# Mutations at the interface of a nanobody with MinC

Target, the probable septum site-determining protein MinC from Armatimonas: MQELEIKGWRNGLLVVLPDSGEWDTVREALEARLSEAKDGRTFWRGAQVTLDFGGRTLDGEGVGSLCEWLRSFWGLIPLAAVAADPQTRAACEKLVLKTYDVLPTIQKATADWETHTTAATSTATSAPASAPAAPSSELNNALYLYRSVRSGQRVEHSGNLVICGDVSQDAEVIATGDIIVVGRLRGRPHAGCQGDESAKIIASELRAPQIRIAGKIAAAPPDEGLRAEKRSAEVARIENGEIQVFPL

Starting nanobody: EVQLLESGGGEVQPGGSLRLSCAASGFTSRILLMSWYRQAPGKQREWVSTILVVGVTTYAESVKGRFTISRDNAKNTLYLQMSSLRAEDTAVYYCATLTFKDDGDEDEHKMYWGQGTLVTVKP

Here is the predicted structure of the unmutated complex.
Amino acid sequence: MQELEIKGWRNGLLVVLPDSGEWDTVREALEARLSEAKDGRTFWRGAQVTLDFGGRTLDGEGVGSLCEWLRSFWGLIPLAAVAADPQTRAACEKLVLKTYDVLPTIQKATADWETHTTAATSTATSAPASAPAAPSSELNNALYLYRSVRSGQRVEHSGNLVICGDVSQDAEVIATGDIIVVGRLRGRPHAGCQGDESAKIIASELRAPQIRIAGKIAAAPPDEGLRAEKRSAEVARIENGEIQVFPL
Amino acid sequence: EVQLLESGGGEVQPGGSLRLSCAASGFTSRILLMSWYRQAPGKQREWVSTILVVGVTTYAESVKGRFTISRDNAKNTLYLQMSSLRAEDTAVYYCATLTFKDDGDEDEHKMYWGQGTLVTVKP
Repeated sequence: MQELEIKGWRNGLLVVLPDSGEWDTVREALEARLSEAKDGRTFWRGAQVTLDFGGRTLDGEGVGSLCEWLRSFWGLIPLAAVAADPQTRAACEKLVLKTYDVLPTIQKATADWETHTTAATSTATSAPASAPAAPSSELNNALYLYRSVRSGQRVEHSGNLVICGDVSQDAEVIATGDIIVVGRLRGRPHAGCQGDESAKIIASELRAPQIRIAGKIAAAPPDEGLRAEKRSAEVARIENGEIQVFPL
Repeated sequence: EVQLLESGGGEVQPGGSLRLSCAASGFTSRILLMSWYRQAPGKQREWVSTILVVGVTTYAESVKGRFTISRDNAKNTLYLQMSSLRAEDTAVYYCATLTFKDDGDEDEHKMYWGQGTLVTVKP
């Protein structure tokens, strides 16, 4: 059962809706979550929203009433939707939402992302794999973010998290599983945040001053001028009870 | 100028093997991932496999255990090793590359496609 989440995504929000249960219950849960913010209506006003309906089947009335409520009560701006269900996608398209079957990840040269299914989407919907001992990771059931995480932003995900972009110095990325940054990781990652010591942090350039895996914390090596000459990706993982960093 | 040049397609018997190649050149933005897609006659293009530039791979369920994606970083070449081929694998196979450019306030992701290479598995 997909749980309700509100996350930073690009310069806006990703609102992940439960994919089961009565629709009225979903709206009540979303209202409760939006109300948790101090001065909630002011806090959320003007934020652009991507709605992730998961596998839920909705018609135009269901989608439309949610969007109108978000606009009128919270000042949120629904611009895009992600829906696995074709009926829900059709409803979103009729309401002039930019609609995807998976989070936007791939665009033809100059073309819109919405015409192609991406690897990230297929991975995100796969059942969890048994714990294989293979040297290279096969990433399953991951949320892919196709943007940088900028200073002051915090991204949390229950599962594996892939950032296709950079993570800035004062940004936080937190996942219950693995964190993979296809880019420069300068912020603060926390993989396995609920105690999973098998979680890994992978980055194209691992430059975080501090990294956390489960309950372990490690300081990054001092930044040396020659470190920039090393062009290999690195993986951080717990080995022998301590966080260690290896080239990939 | 960005170029993606696929090769290695052809006809093969059921149970046979082929290796597809995609030579990539002319990219000035960072490459994030490379993928294989396929399109059978009369069907929508479907995703087959992806390799992240950091080496992590993923596969569509229909090809898992039969296909292996790999990348030669030195030659900037993507491969798809296909084995245990079936009639349902008959399709035009496309190489795709996703790039990233950060221009300050907004990330720019671009997807480039090759022209495809035909794989035919005889009945």

The nanobody initially sits on target strands that present Tyr144, Cys164, Ile180, Val182 and Ile202, a largely hydrophobic patch. Neighbouring target loops add Tyr146, Arg147, Ser148, Arg150 and Asp166. The binder's CDR1 and CDR2 cover the patch, while CDR3 reaches the more polar loops. Residues are numbered sequentially along each chain, without an antibody numbering scheme.

Nothing here is measured: the structures are computed, and each mutation's effect is inferred from how the modelled interface is rated. Every step alters the best design so far, called the template.

## Step 1: threonine 58 to tyrosine, histidine 109 to phenylalanine, methionine 111 to glycine

These CDR2 and CDR3 mutations give a predicted loss and are dropped. Binder His109 packs against target Tyr146 and hydrogen bonds to the backbone of Tyr146 and Cys164, whereas the other two positions make only slight contact. Phenylalanine keeps a ring but cannot form those bonds, a plausible cost. The variant has no reliable pose, so its contacts are unknown.

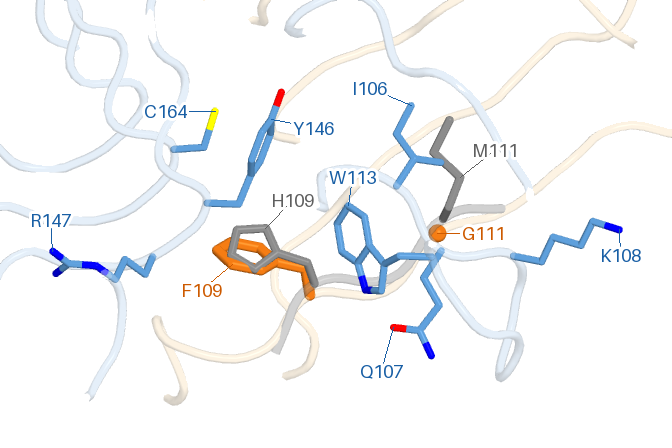
Histidine 109 to phenylalanine and methionine 111 to glycine, with old side chains gray, new ones orange and target residues, including Tyr146 and Cys164, blue. Here and below, any dashes link polar atoms that lie close in one sampled model; a bond that most other predictions lack is treated as absent in the text.

## Step 2: leucine 98 to phenylalanine, aspartate 107 to leucine, methionine 111 to glutamine

This CDR3 variant is predicted to bind more weakly, and the template stands. Binder Asp107 hydrogen bonds to target Ser148 and forms a salt bridge with Arg150, neither of which a leucine side chain can do. Phenylalanine also adds bulk where binder Leu98 meets target Trp113 and Tyr146. Without a dependable pose, either explanation is tentative.

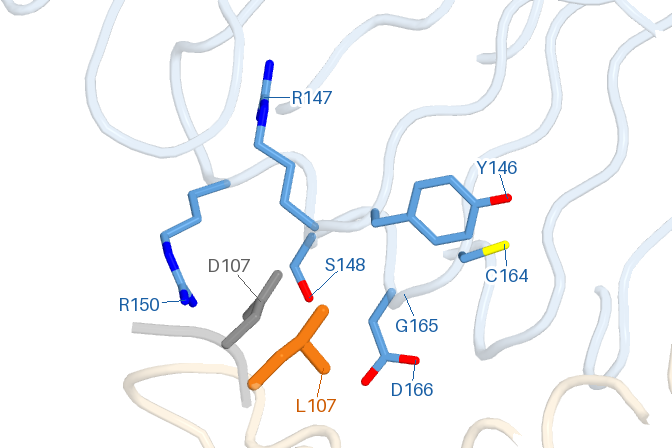
Aspartate 107 to leucine, with target Arg147, Ser148 and Arg150.

## Step 3: arginine 30 to tryptophan, valine 54 to leucine, methionine 111 to glutamine

The result is inferior by the score and is set aside. Its placement is uncertain, but tryptophan cannot keep the salt bridge from CDR1 Arg30 to target Asp166. In CDR2, the longer leucine may fit poorly where Val54 rests against target Ile202, Ser204 and Ala233.

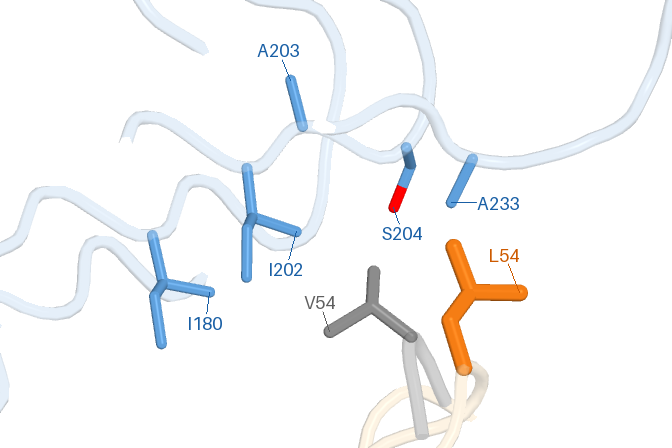
Valine 54 to leucine, with target Ile202, Ser204 and Ala233.

## Step 4: leucine 32 to tyrosine, leucine 52 to phenylalanine, valine 54 to threonine

A predicted loss leaves the template unchanged. Binder Leu32 and Leu52 both lie against target Val182, and Leu32 also meets target Cys164. Aromatic rings may crowd this surface, while threonine brings a hydroxyl toward target Ile202. No clear pose emerges to test either idea.

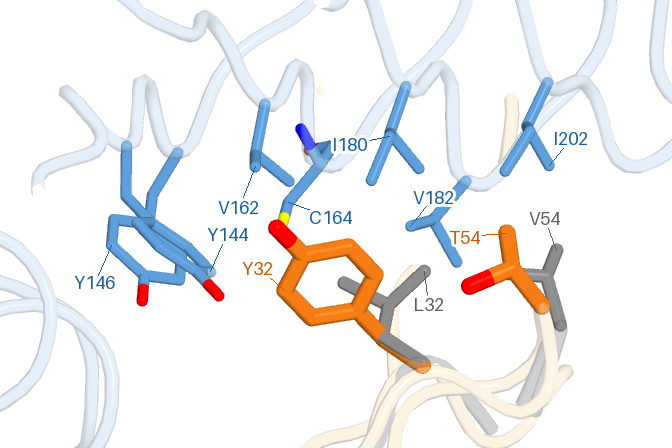
Valine 54 to threonine and leucine 32 to tyrosine, with target Cys164, Val182 and Ile202.

## Step 5: leucine 52 to tryptophan, threonine 57 to histidine, aspartate 105 to tyrosine

Weaker binding is predicted, so none of these is kept. In the template, binder Thr57 has no persistent contact and Asp105 only grazes target Arg150. Suspicion therefore falls on the bulky tryptophan replacing binder Leu52 against target Val182, although the variant cannot be placed reliably.

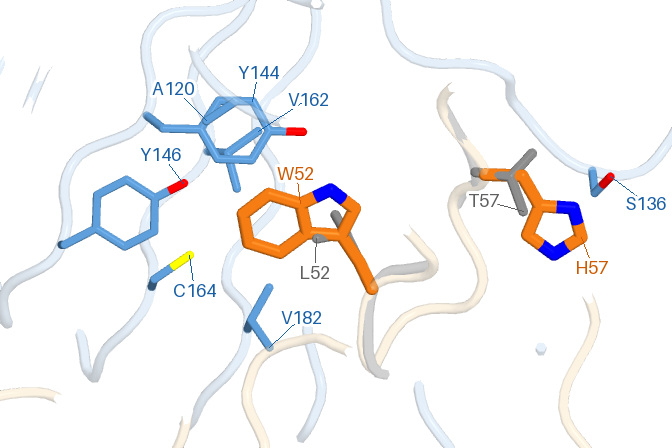
Leucine 52 to tryptophan and threonine 57 to histidine, with target Tyr144, Val162 and Val182.

## Step 6: valine 56 to tyrosine, threonine 58 to tryptophan, methionine 111 to aspartate

By the score, this combination is inferior, and it is discarded. Binder Val56 sits against target Leu139 and Ile180, and binder Thr58 brushes target Tyr144. Two large rings may be too much for this part of CDR2. The pose is unresolved, and the aspartate's effect cannot be separated from theirs.

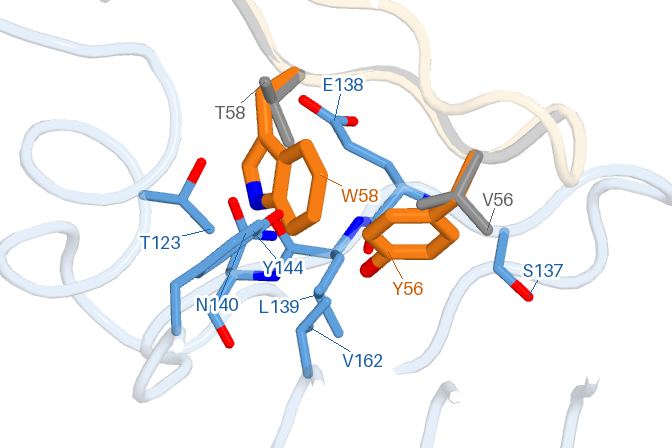
Valine 56 to tyrosine and threonine 58 to tryptophan, with target Leu139 and Tyr144.

## Step 7: valine 54 to isoleucine, valine 56 to tyrosine, histidine 109 to phenylalanine

The variant is predicted to bind more weakly and is not retained. It enlarges both CDR2 valines on the patch around target Ile180 and Ile202, and removes the polar atoms of binder His109. Crowding or lost hydrogen bonds could be responsible, but there is no trustworthy pose to inspect.

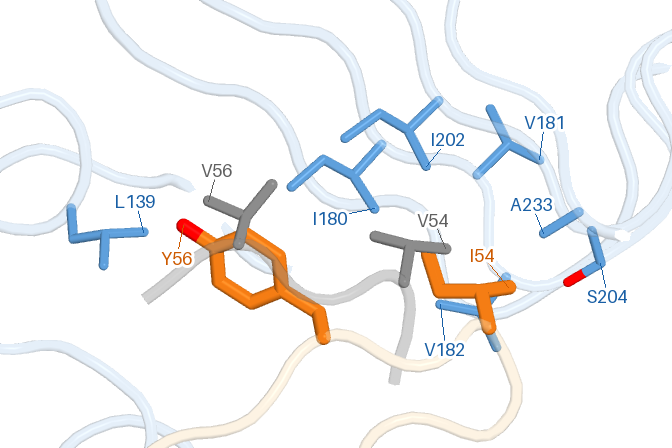
Valine 54 to isoleucine and valine 56 to tyrosine, with target Leu139, Ile180 and Ile202.

## Step 8: valine 54 to alanine, threonine 58 to tyrosine, phenylalanine 100 to arginine

The outcome is a predicted loss, and the starting design remains the template. Alanine offers less surface to target Ile202, tyrosine adds bulk near target Tyr144, and arginine puts a charge where binder Phe100 meets target Gly165. Any of these might contribute, as the binding geometry is uncertain.

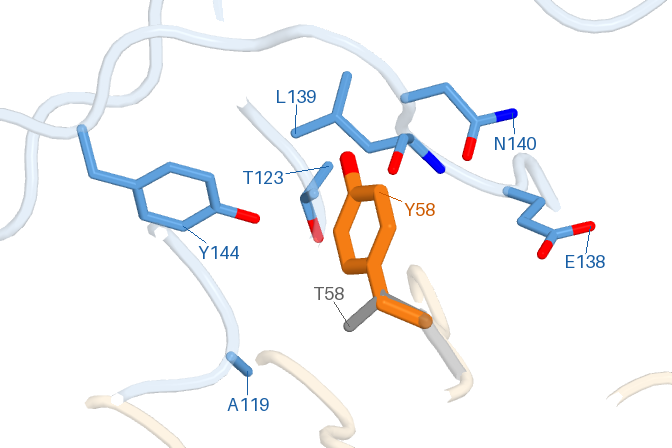
Threonine 58 to tyrosine, with target Leu139, Asn140 and Tyr144.

## Step 9: leucine 33 to histidine, threonine 57 to arginine, histidine 109 to tyrosine

These mutations, one in each CDR, bring a predicted gain and form the new template. Binder Leu33 has no stable contact, but His33 both packs against and hydrogen bonds to target Tyr146. Binder Tyr109 lies against target Tyr146, Arg147 and Cys164, bonding to the backbone of the latter two. Unlike phenylalanine, tyrosine keeps a polar group on its ring, which may explain its fit. Binder Arg57 only skims target Glu138.

The pose shifts, and binder Asp102 loses its salt bridge to target Arg150, as does Asp107 its packing against target Arg147. No single mutation can be credited.

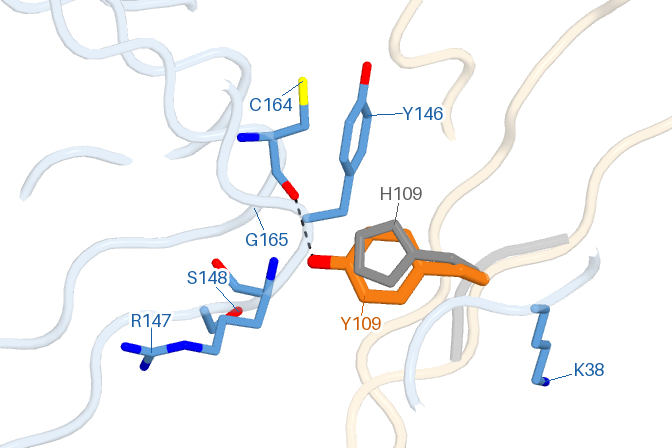
Histidine 109 to tyrosine, with target Tyr146, Arg147 and Cys164.

## Step 10: histidine 33 to arginine, phenylalanine 100 to asparagine, tyrosine 109 to glutamate

The predicted loss is large, and the step 9 template stays. The binder gives up the His33 and Tyr109 rings beside target Tyr146, and the Phe100 ring against target Gly165 and Asp166. Flexible or small polar side chains probably replace that packing poorly, and no reliable pose is found.

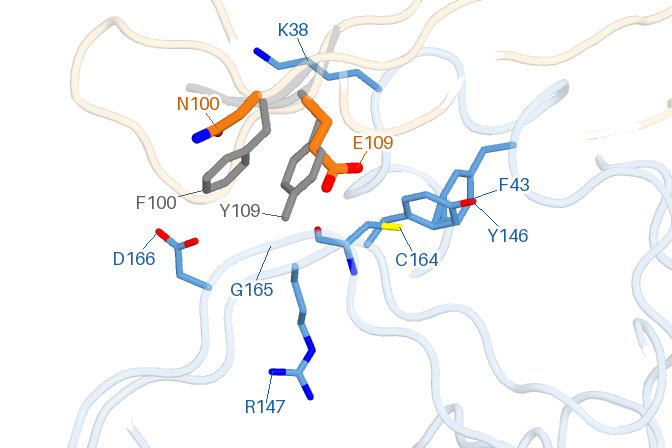
Tyrosine 109 to glutamate and phenylalanine 100 to asparagine, with target Tyr146, Arg147 and Gly165.

## Step 11: leucine 32 to valine, leucine 52 to tryptophan, valine 56 to tryptophan

This variant is inferior by the score and is dropped. Valine shortens the binder's reach toward target Cys164 and Val182, while tryptophans replace compact side chains against target Val182 and Ile180. Although the pose is uncertain, the result agrees with earlier losses involving aromatics at binder positions 52 and 56.

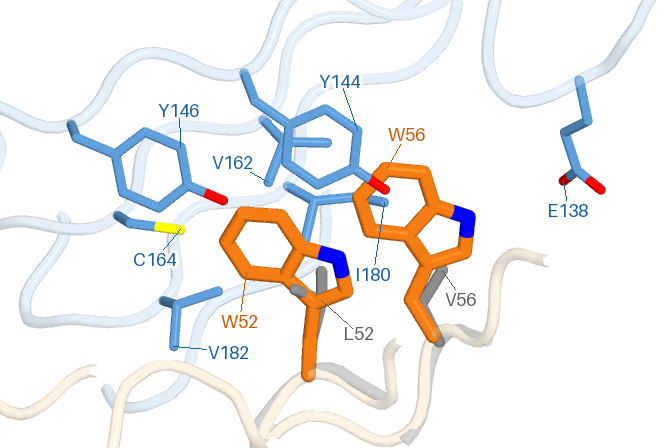
Valine 56 to tryptophan and leucine 52 to tryptophan, with target Tyr144, Ile180 and Val182.

## Step 12: threonine 58 to serine, leucine 98 to valine, aspartate 107 to serine

With three smaller side chains, the nanobody is predicted to bind more tightly and becomes the template. Binder Val98 preserves the packing against target Tyr146, and Ser58 lightly touches target Leu139 as well as Tyr144. Binder Ser107 gives up the aspartate's bonds to target Ser148 and Arg150, leaving only glancing contacts.

As the pose moves, binder Leu52 gains contact with target Tyr144 and framework Lys64 bonds to target Asn140. Binder Phe100 leaves target Gly165, but two like-charge pairs also separate: binder Arg30 from target Arg184, and binder Asp102 from target Asp166. The gain may come from this overall reseating.

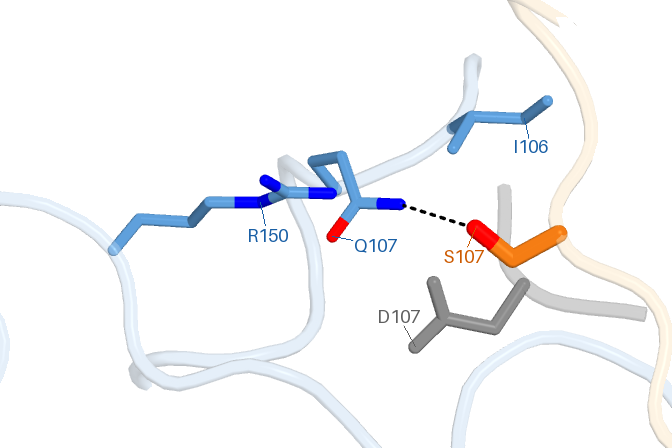
Aspartate 107 to serine, with target Ile106, Gln107 and Arg150.

## Step 13: histidine 33 to serine, valine 98 to leucine, serine 107 to aspartate

Much weaker binding is predicted, so the step 12 template holds. Binder Ser33 loses the histidine's hold on target Tyr146, though Leu98 still packs there. Binder Asp107 regains target Ser148 and Arg150, but the shifted pose loses the new Leu52 and Lys64 contacts and returns binder Asp102 toward target Asp166. Since two mutations merely restore earlier residues, losing His33 is a likely contributor, though it is not tested alone.

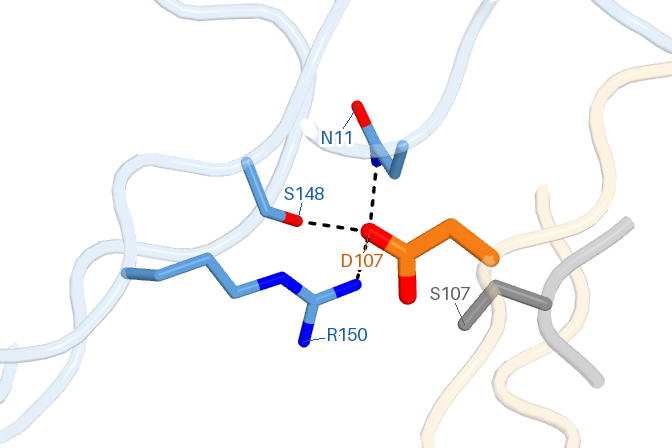
Serine 107 to aspartate, with target Asn11, Ser148 and Arg150.

## Step 14: serine 58 to asparagine, serine 107 to aspartate, tyrosine 109 to phenylalanine

A large predicted loss rules this set out. In the template, both serines make only light contact, whereas binder Tyr109 hydrogen bonds to the backbone of target Tyr146, Arg147 and Cys164. Phenylalanine lacks the necessary hydroxyl, as it lacked polar atoms in steps 1 and 7. That is a plausible cause, but the variant has no dependable pose.

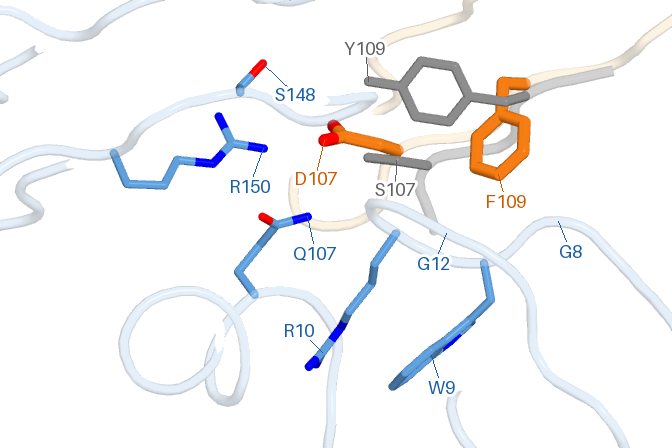
Tyrosine 109 to phenylalanine and serine 107 to aspartate, with target Trp9, Arg10, Ser148 and Arg150.

## Step 15: phenylalanine 100 to methionine, lysine 110 to arginine, methionine 111 to aspartate

This CDR3 variant is superior by the score and takes over as the template. Binder Met111 contacts target Phe43, whereas Asp111 packs against target Trp9 and Arg10, hydrogen bonding to the first and forming a salt bridge with the second. At two positions without stable contacts in the previous template, binder Met100 meets target Gly165 and binder Arg110 meets target Thr105.

In the adjusted pose, binder Tyr37 bonds to the backbone of target Arg10 and Asn11, and binder Thr50 to Asn11. Asp111 also features in the loss at step 6, so any benefit probably depends on its context.

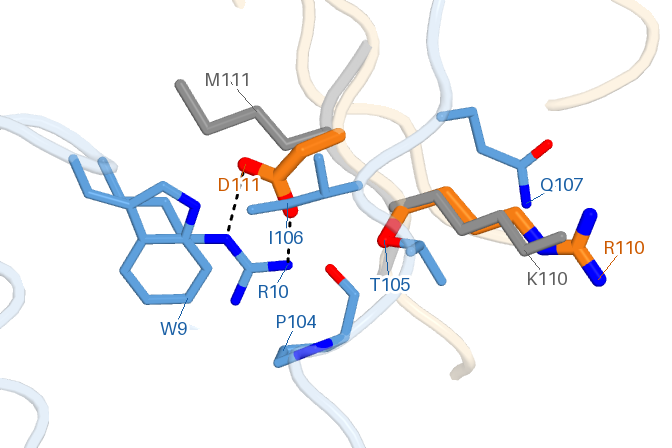
Methionine 111 to aspartate and lysine 110 to arginine, with target Trp9, Arg10 and Thr105.

## Step 16: lysine 101 to glutamine, aspartate 102 to serine, serine 107 to aspartate

Predicted binding is essentially unchanged, and these CDR3 mutations are not adopted. Binder position 101 has no lasting contact in either form. The pose shifts, Ser102 removes a binder charge near target Asp166, and binder Asp107 turns a light touch on target Ser148 into hydrogen bonds. These contacts look favorable and do not explain the lack of gain.

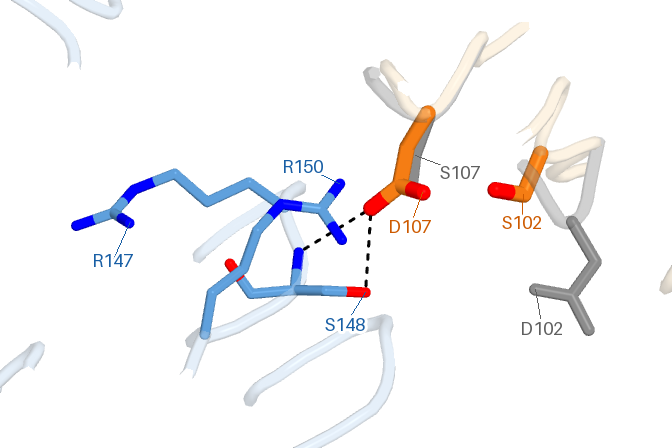
Serine 107 to aspartate and aspartate 102 to serine, with target Arg147, Ser148 and Arg150.

## The resulting design

The best design is the step 15 template, which carries the mutations of steps 9, 12 and 15. It is far superior to the start by the score, and its interface is predicted with moderate confidence.

Final sequence: EVQLLESGGGEVQPGGSLRLSCAASGFTSRILHMSWYRQAPGKQREWVSTILVVGVRSYAESVKGRFTISRDNAKNTLYLQMSSLRAEDTAVYYCATVTMKDDGDESEYRDYWGQGTLVTVKP

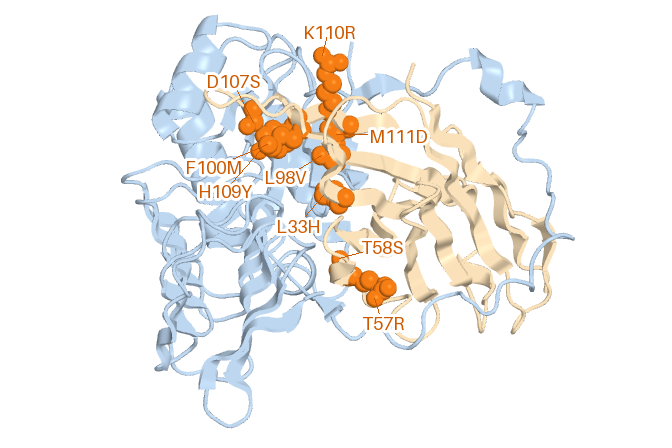
The whole final complex, with the target pale blue, the binder pale orange and side chains that differ from the start as orange spheres.

## What this target wants from a binder

The predictions favor compact aliphatic side chains over the target's hydrophobic strands: binder Leu32, Leu52, Val54 and Val56 against target Cys164, Ile180, Val182 and Ile202. Around target Tyr146, they favor rings that also hydrogen bond, namely binder His33 and Tyr109, with Val98 alongside.

Polar partners suit the rim. Binder Arg30 pairs with target Asp166 and binder Asp111 with target Arg10, while binder Tyr37, Trp47 and Thr50 bond to target Asn11. Binder Arg57 bonds to target Ser137 and Leu139 through its backbone, so its charge may not matter. A salt bridge to target Arg150 appears dispensable, and serine suffices at binder position 107.

The predictions disfavor variants with aromatics at binder positions 52, 56 or 58, replacements for Val54 or His33, or phenylalanine or glutamate at 109. Because every step combines mutations, these preferences are inferred from patterns across variants.